The target is a DUF7674 domain-containing protein from Hymenobacter.

Target sequence: MTSALVFQPDEYYPTISTKLLAAVPEFVTVFDVDDPADIYLVIGEFSRFLIASHTNPTLFQRCMDFINKSFELGGQETQDMLWVQVFESVDDHKEVLPQFASHLSPYIRTLFEAYQQACIETRNRFLKQGQ

Starting nanobody, numbered sequentially along the chain: QVQLVESGGGLVQVGGSLRLSCVVSGSDRVLLFMGWYRQAPGKRREMVADINFLFLPRYAGSVKGRFTISRDNAKKTSYLQMNNVKPEDTGVYYCRLLRRSSYWGQGTQVTVSS

Backbone model:
């Protein structure tokens, strides 16, 4: 297919820190980020918070509601950031992975499953090459 | 340690073509986003194109229709095909791998001459 997206500014992206703190006020108690406008840094810390919250079902659900809504409403910058700071990060934590996956909206879950399959294939290729 | 090495830069005439390559080594993970940025003298580094692990490309408006990004996952390589180049395409082109931190190559110079 020769048609491709033109990269455009994501007006949702700069609002993420404000929306996160409104949706998950508990995050402010562990929020230790020098620059709240640095969305990658903020959501990196939030990923740790999400993983730690897995034993609190109500809190975990609100964290996941924020993630699902942000993916749905955000543009490409938001979705890219969620991939690298949340989805890739959670995939490294097998203890949370089933709970996380079950809380993803159906479309996002389909994408996450494709990512997990790509990870399996990539790791197999890397091990075959000896590094 | 992840390393990114660009190649293929050089001198090209206006209206000509050039192909850049970026090889990623040292990673056992899916390369979620591979991309190209450029920096002209006295200007800020700007996005040119990127492509995700599902082979979906995105382009800056100024290059759409002229540049094509592609990737080879087995070789962990991204390609930027530059066609119908213009003087404003002159600059250092950097490969980027987007992860929790960004990884950048050393850059390859592209110079468009009349």
């Amino acid at each position: 297919m020769t048609s491709a997206l033109v990269f455009q500014p994501d007006e949702y992206y700069p609002t993420i820190s404000t929306k996160l703190l409104a949706a998950v006020p508990e995050f402010v108690t562990v929020f230790d980020v020098d620059d709240p406008a640095d969305i990658y840094l903020v959501i990196g810390e939030f990923s740790r918070f999400l993983i730690a919250s897995h034993t609190n079902p109500t809190l975990f659900q609100r964290c996941m509601d924020f993630i699902n809504k942000s993916f749905e409403l955000g543009g490409q910058e938001t979705q890219d950031m969620l991939w690298v700071q949340v989805f890739e990060s959670v995939d490294d934590h097998k203890e949370v992975l089933p709970q996380f996956a079950s809380h993803l909206s159906p479309y996002i879950r389909t994408l996450f499953e494709a990512y997990q399959q790509a990870c399996i294939e990539t790791r197999n290729r890397f091990l075959k090459q000896g590094q | 340690q992840v390393q990114l090495v660009e190649s293929g830069g050089g001198l090209v005439q206006v209206g000509g073509s050039l192909r850049l390559s970026c090889v990623v080594s040292g990673s056992d993970r899916v390369l979620l986003f591979m991309g190209w940025y450029r920096q002209a003298p006295g200007k800020r580094r700007e996005m040119v194109a990127d492509i995700n692990f599902l082979f979906l490309p995105r382009y800056a408006g100024s290059v759409k229709g002229r540049f094509t990004i592609s990737r080879d996952n087995a070789k962990k390589t991204s390609y930027l095909q530059m066609n119908n180049v213009k003087p404003e395409d002159t600059g250092v082109y950097y490969c980027r791998l987007l992860r929790r931190s960004s990884y950048w190559g050393q850059g390859t110079q592209v110079t468009v001459s009349s």

All structures and binding outcomes here are predicted by computation, and none comes from an experiment.

What does Arg58→Val + Leu98→Met do to the starting design, the initial parent? In CDR2, Arg58 touches the target's Leu5, Phe7 and Gln76 and forms a salt bridge with Asp80; in CDR3, Leu98 rests on the target's Tyr40 and Val84.

The pair is predicted to be tolerated, with no real change, and the parent stays. Both new side chains keep the old packing. The Asp80 bridge goes, but the binder's Arg29 gains one with the target's Asp91, which may compensate.

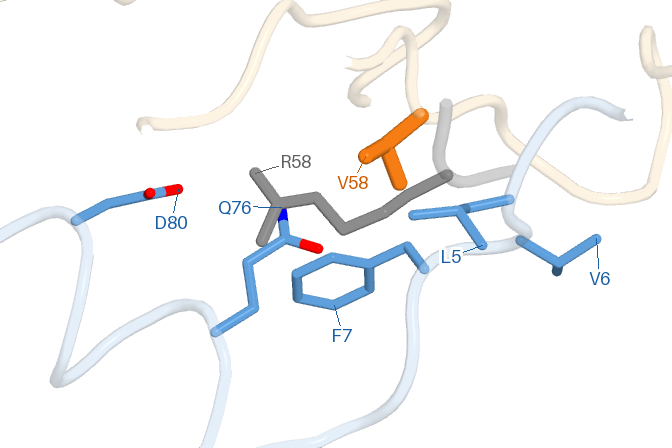
Arg58→Val beside the target's Leu5, Phe7, Gln76 and Asp80, with the old side chain gray, the new one orange and target residues blue. Dashes in these pictures mark polar contacts in a single prediction; the text follows the consensus of the predictions, so the two can differ.

How does Phe53→Leu + Arg100→Trp fare? Phe53 in CDR2 lies against the target's Trp83 and Tyr115, while Arg100 in CDR3 touches the target's Gln85 and Ser89 and pairs with Asp92.

This variant comes out far behind in the prediction. It has no reliable binding arrangement, so either the lost aromatic ring or the bulky tryptophan could be responsible.

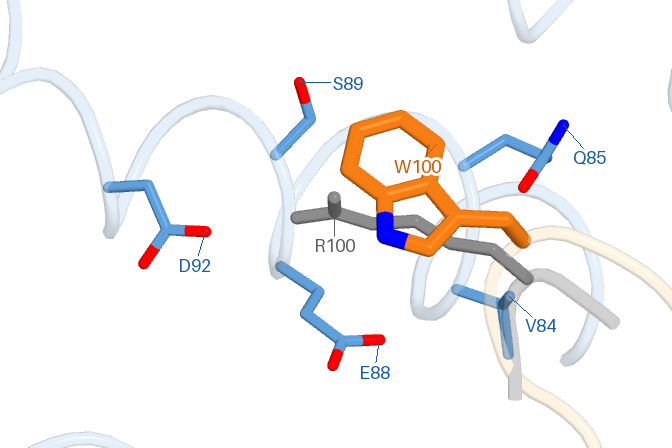
Arg100→Trp near the target's Gln85, Glu88, Ser89 and Asp92.

What about Leu98→Arg + Arg100→Ser? This replaces both the leucine on the target's Tyr40 and Val84 and the arginine paired with its Asp92.

The combination is predicted to be highly advantageous and becomes the parent. Arg98 forms a salt bridge with the target's Asp80, and Ser100 makes a backbone hydrogen bond to the target's Glu88. Positive charge may be better placed beside Asp80, which also has the binder's acidic Asp50 nearby, though this variant cannot separate the two substitutions.

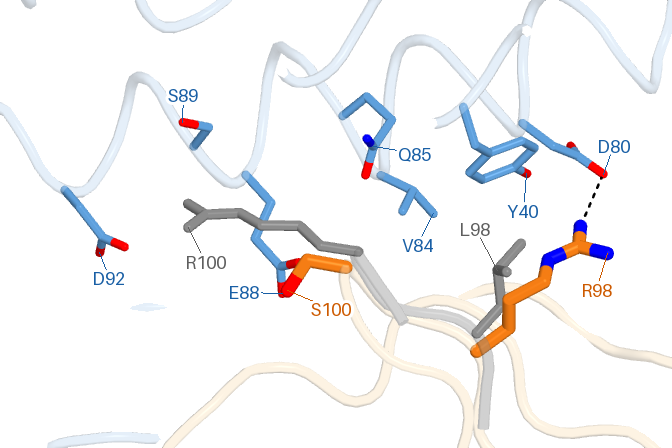
Leu98→Arg + Arg100→Ser with the target's Tyr40, Asp80, Glu88 and Asp92.

What follows from Asp28→Val + Arg29→Tyr in CDR1? Asp28 leans on the target's Phe126, and Arg29 bridges to its Asp92.

The prediction puts this variant far behind, with no dependable placement on the target. Tyrosine cannot replace an ion pair, but the loss of the aspartate may matter too.

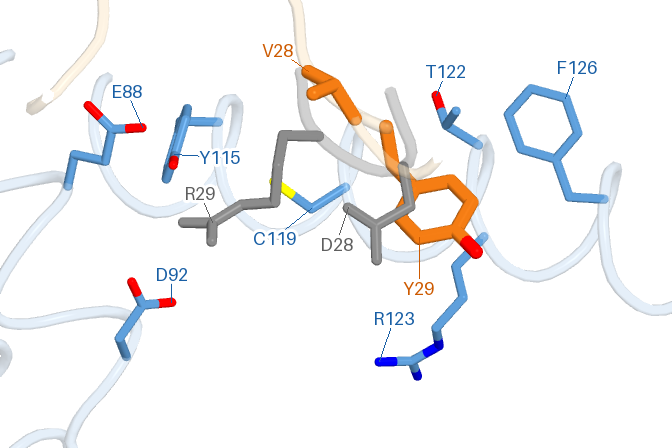
Asp28→Val + Arg29→Tyr near the target's Glu88, Asp92, Arg123 and Phe126.

How does Asp50→Glu affect CDR2? Asp50 touches the target's Phe7 and sits close to the similarly charged Asp80.

It is predicted to be severely damaging. Glu50 remains near Asp80 but leaves Phe7. The binder's Met47 also loses Phe7, and its Tyr59 loses a backbone hydrogen bond to the target's Leu5. The longer acid probably crowds this spot without relieving the repulsion.

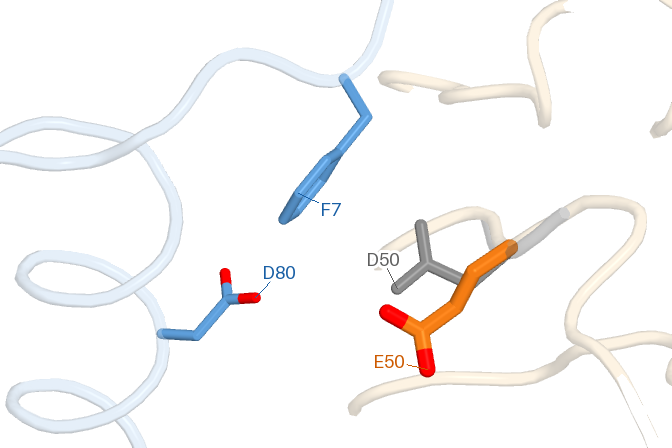
Asp50→Glu beside the target's Phe7 and Asp80.

Where does Asp28→Asn + Ser100→Gly land? The old residues provide the contact with the target's Phe126 and the backbone hydrogen bond to its Glu88.

It lands far behind the parent in the prediction. Both interactions survive, so the contacts do not explain the drop. The lost charge or glycine's flexibility might contribute.

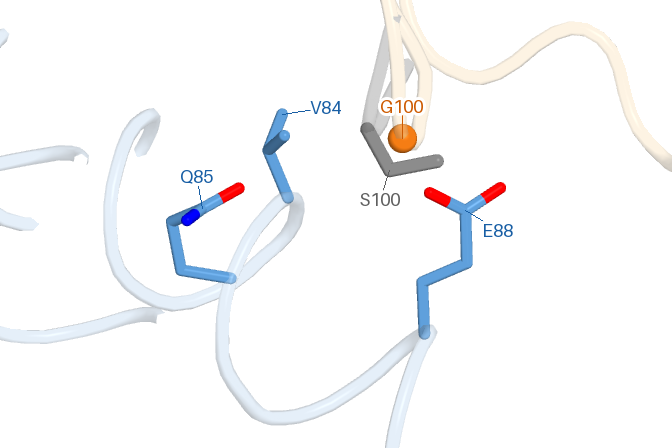
Ser100→Gly near the target's Val84, Gln85 and Glu88.

What happens with Arg98→Leu, restoring the starting residue? Arg98 lies against the target's Asp80 and pairs with its charge.

The reversal is predicted to be very damaging. Leu98 only grazes the target's Tyr40 and Val84, and the binder's Ser100 loses its hydrogen bond. This isolates Arg98 as important in this parent, probably through its salt bridge.

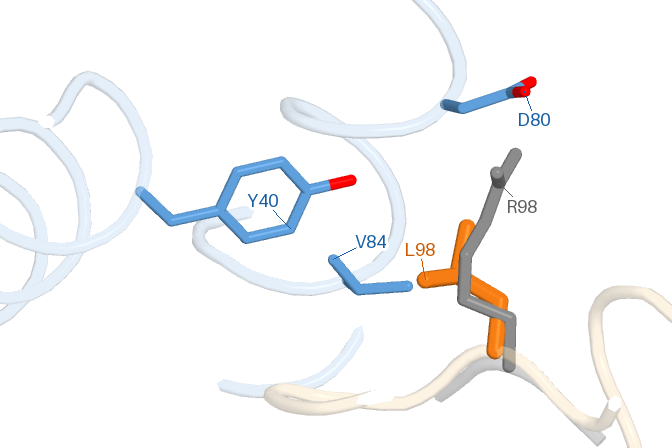
Arg98→Leu with the target's Tyr40, Asp80 and Val84.

What is the effect of Leu32→Lys + Leu54→Met? Leu32 in CDR1 nestles among the target's Trp83, Val84, Glu88 and Tyr115, whereas Leu54 in CDR2 only brushes its Leu111 and Ala114.

The variant falls far behind in the prediction. Met54 settles on Leu111, but Lys32 keeps only Tyr115, to which it hydrogen bonds, and the binder's Val30 shifts off the target's Tyr115 and Ala118. A charge in a largely hydrophobic site is the likelier cause, though it is not tested alone.

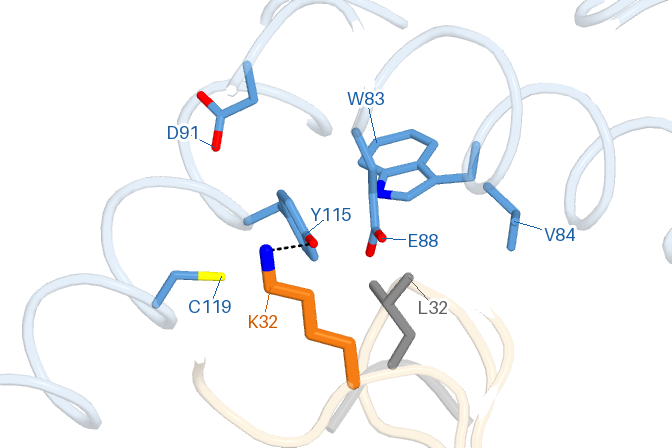
Leu32→Lys among the target's Trp83, Val84, Glu88 and Tyr115.

What does Arg99→Gln do in CDR3? Arg99 rests against the target's Glu88 and forms a salt bridge with it.

The variant comes out ahead in the prediction and is carried forward as the parent. Gln99 makes little contact, but the binder's Arg29 now bridges to the target's Glu88 as well as Asp92. Removing one arginine may let another serve both acids.

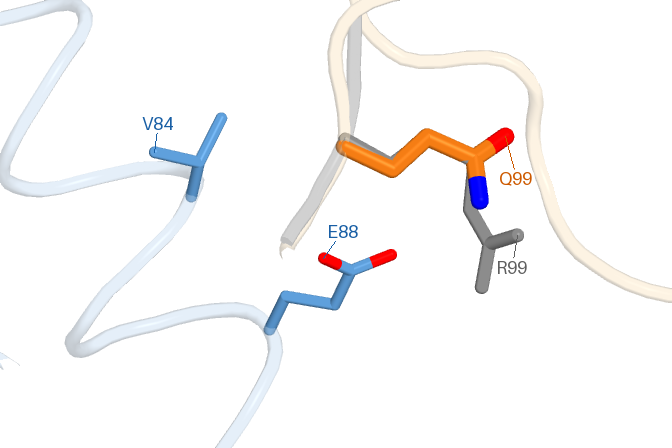
Arg99→Gln beside the target's Val84 and Glu88.

How does Phe33→Leu turn out? This CDR1 ring covers the target's Asp80, Trp83 and Val84.

A large loss is predicted. Leu33 only skims the target's Val84 and Glu88, and the binder shifts position, rearranging its CDR1 contacts. The broad, flat ring apparently seats the loop in a way that leucine cannot.

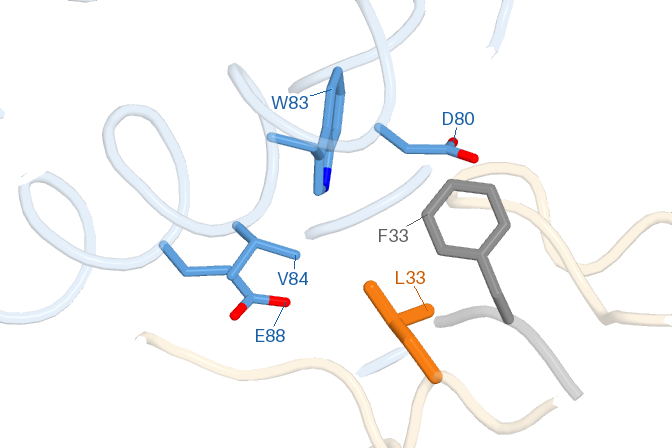
Phe33→Leu with the target's Asp80, Trp83, Val84 and Glu88.

What comes of Arg58→Met + Tyr59→Ile? Arg58 touches the target's Leu5 and Phe7 and bridges to Asp80. Its neighbor Tyr59 contacts the target's Ala4 and makes backbone hydrogen bonds with Leu5 and Phe7.

Together they are predicted to be strongly damaging. Ile59 keeps those interactions, while Met58 touches Phe7 and Gln76 but gives up Leu5 and the bridge. The binder's Arg98 also loses a hydrogen bond it makes to the target's Tyr40 in the parent. The missing bridge is an uncertain explanation, since the earlier Val58 variant tolerates its loss.

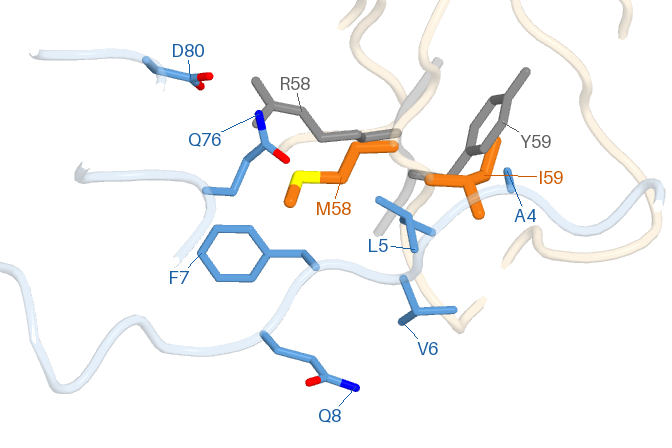
Arg58→Met + Tyr59→Ile along the target's Ala4, Leu5 and Phe7, near Gln76 and Asp80.

What does Arg29→Tyr do on its own? In this parent, Arg29 pairs with the target's Glu88 and Asp92.

It comes out behind in the prediction. Tyr29 has only glancing contact with the target's Asp92 and Thr122, and the binder's Arg98 again loses its hydrogen bond. The acidic patch seems to favor a positive partner over a neutral ring.

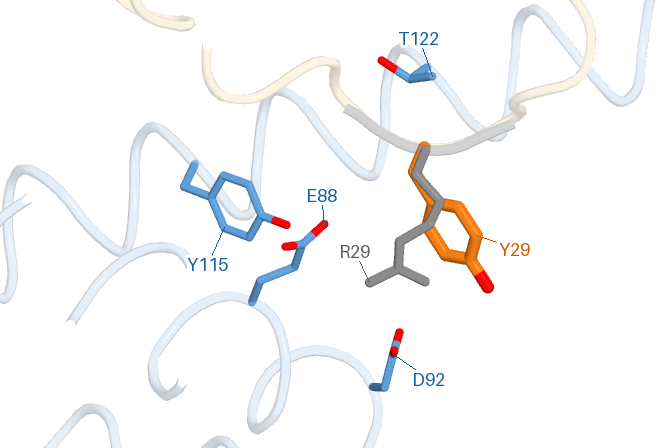
Arg29→Tyr near the target's Glu88, Asp92 and Thr122.

And Arg29→Gly + Leu54→Tyr? These replace the arginine spanning the target's Glu88 and Asp92 and the leucine at the fringe of its Leu111 and Ala114.

The pair is predicted to be highly damaging, and no convincing bound structure emerges. Glycine cannot make the salt bridges and tyrosine may be too bulky, but their shares are unknown.

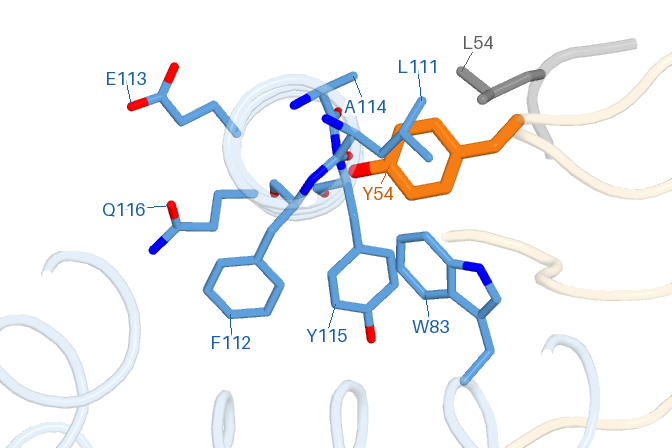
Leu54→Tyr near the target's Leu111, Ala114 and Tyr115, with the variant overlaid on the parent's pose.

How does Arg98→Asn compare with the parent? Arg98 links the target's Tyr40, by a hydrogen bond, and Asp80, by a salt bridge.

It trails by a wide margin in the prediction. Asn98 scarcely reaches the target's Tyr40 and Val84, and a new hydrogen bond from the binder's Gln99 to the target's Glu88 does not compensate. Polarity without length and charge appears insufficient.

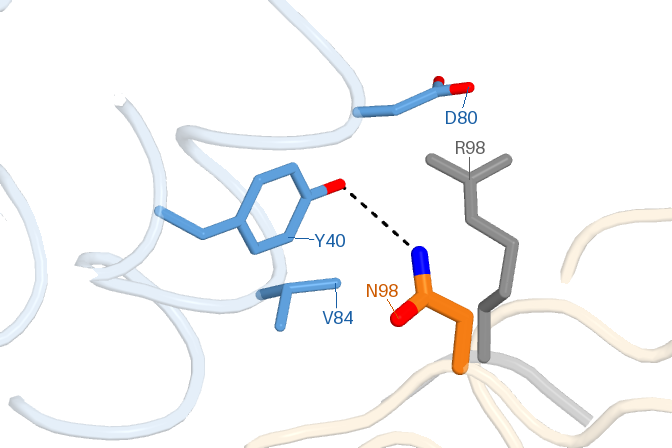
Asn in place of Arg98, near the target's Tyr40, Asp80 and Val84.

What results from Leu32→Asn + Arg98→Ser? Leu32 sits among the target's Trp83, Val84, Glu88 and Tyr115, and Arg98 engages its Tyr40 and Asp80.

This variant is far behind in the prediction and has no trustworthy pose. Short polar side chains probably sacrifice both hydrophobic packing and the ion pair, though neither substitution is isolated.

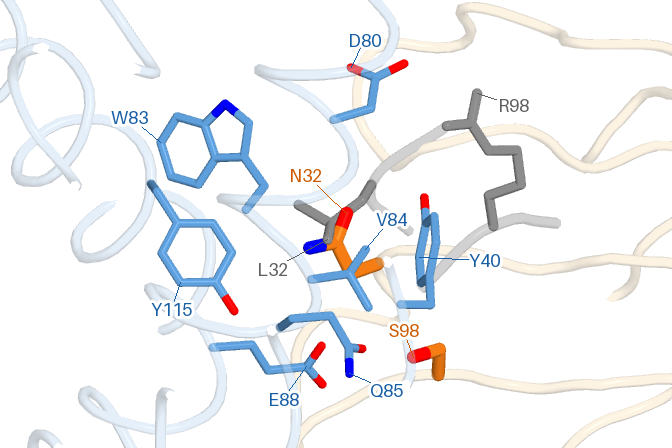
Leu32→Asn + Arg98→Ser with the target's Tyr40, Asp80, Trp83, Val84 and Tyr115.

What difference does Val30→Ile make in CDR1? Val30 fits against the target's Tyr115, Ala118 and Cys119.

The substitution is predicted to be damaging. Ile30 touches the same residues, but the binder's Arg29 no longer packs against the target's Glu88. The extra methylene may nudge the loop out of a snug fit.

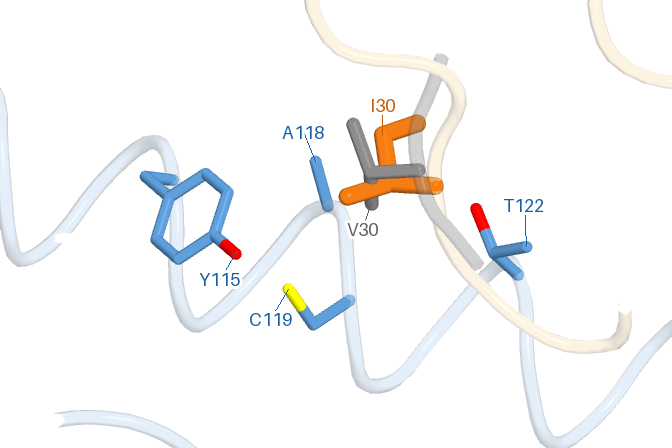
Val30→Ile against the target's Tyr115, Ala118 and Cys119.

How does Val30→Phe + Gln99→Arg perform? Val30 occupies that same patch, and Gln99 lightly touches the target's Val84 and Glu88.

The prediction leaves it far behind. Phe30 adds contact with the target's Thr122 and Arg99 regains the Glu88 bridge, yet the binder's Arg98 and Ser100 lose their hydrogen bonds. Both substitutions may contribute, since enlarging position 30 and having arginine at 99 are each disfavored separately.

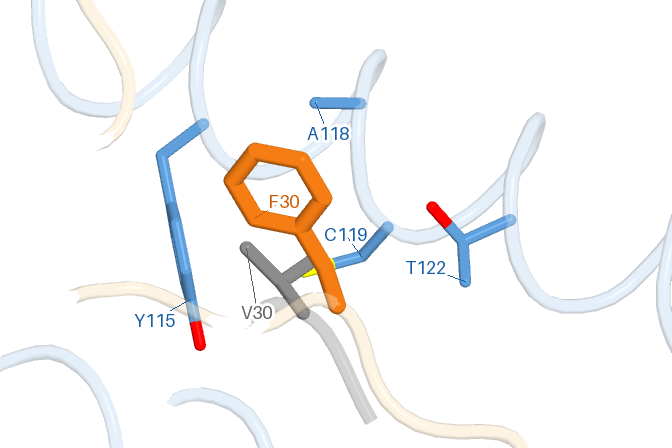
Val30→Phe beside the target's Tyr115, Ala118, Cys119 and Thr122.

What happens with Arg98→Tyr? The arginine being replaced contacts the target's Tyr40 and Asp80.

Tyrosine is predicted to be very damaging, and it holds no consistent contact with the target. Like leucine and asparagine, it lacks the positive charge that seems to secure this position to Asp80.

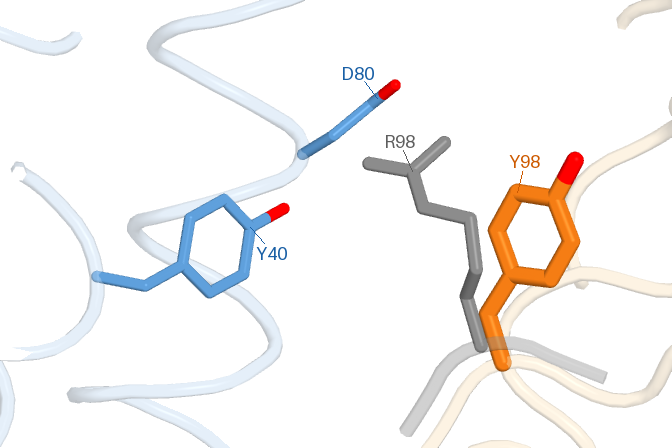
Arg98→Tyr near the target's Tyr40 and Asp80.

The best design overall carries Leu98→Arg + Arg99→Gln + Arg100→Ser, all in CDR3. It comes out far ahead of the start in the prediction, and its interface is modelled with confidence.

Final sequence: QVQLVESGGGLVQVGGSLRLSCVVSGSDRVLLFMGWYRQAPGKRREMVADINFLFLPRYAGSVKGRFTISRDNAKKTSYLQMNNVKPEDTGVYYCRLRQSSSYWGQGTQVTVSS

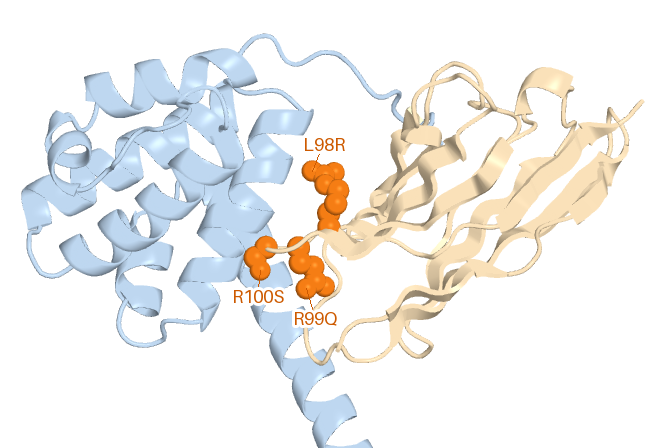
The whole final complex, with the target pale blue, the binder pale orange and the side chains that differ from the start as orange spheres.

The predictions favor a binder with a hydrophobic center flanked by well-placed positive charges. The binder's Phe33, Leu32 and Phe53 cover the target's surface around Trp83, Val84 and Tyr115. The need for a ring is clearest at 33, since 32 and 53 are changed only in pairs. Position 30 suits a small valine against the target's Tyr115, Ala118 and Cys119. The binder's Arg98 serves the target's Asp80 and Tyr40, and its Arg29 serves the target's Glu88 and Asp92, with neutral Gln99 and Ser100 alongside. At the edge, the binder's Tyr59 pairs backbone to backbone with the target's Leu5 and Phe7.

The predictions argue against giving up Arg98 or Arg29, shrinking Phe33, enlarging Val30, lengthening Asp50 to glutamate and, less certainly, making position 32 polar. They also disfavor arginine at 99 despite its salt bridge, so each charge is best judged by how it fits with its neighbors.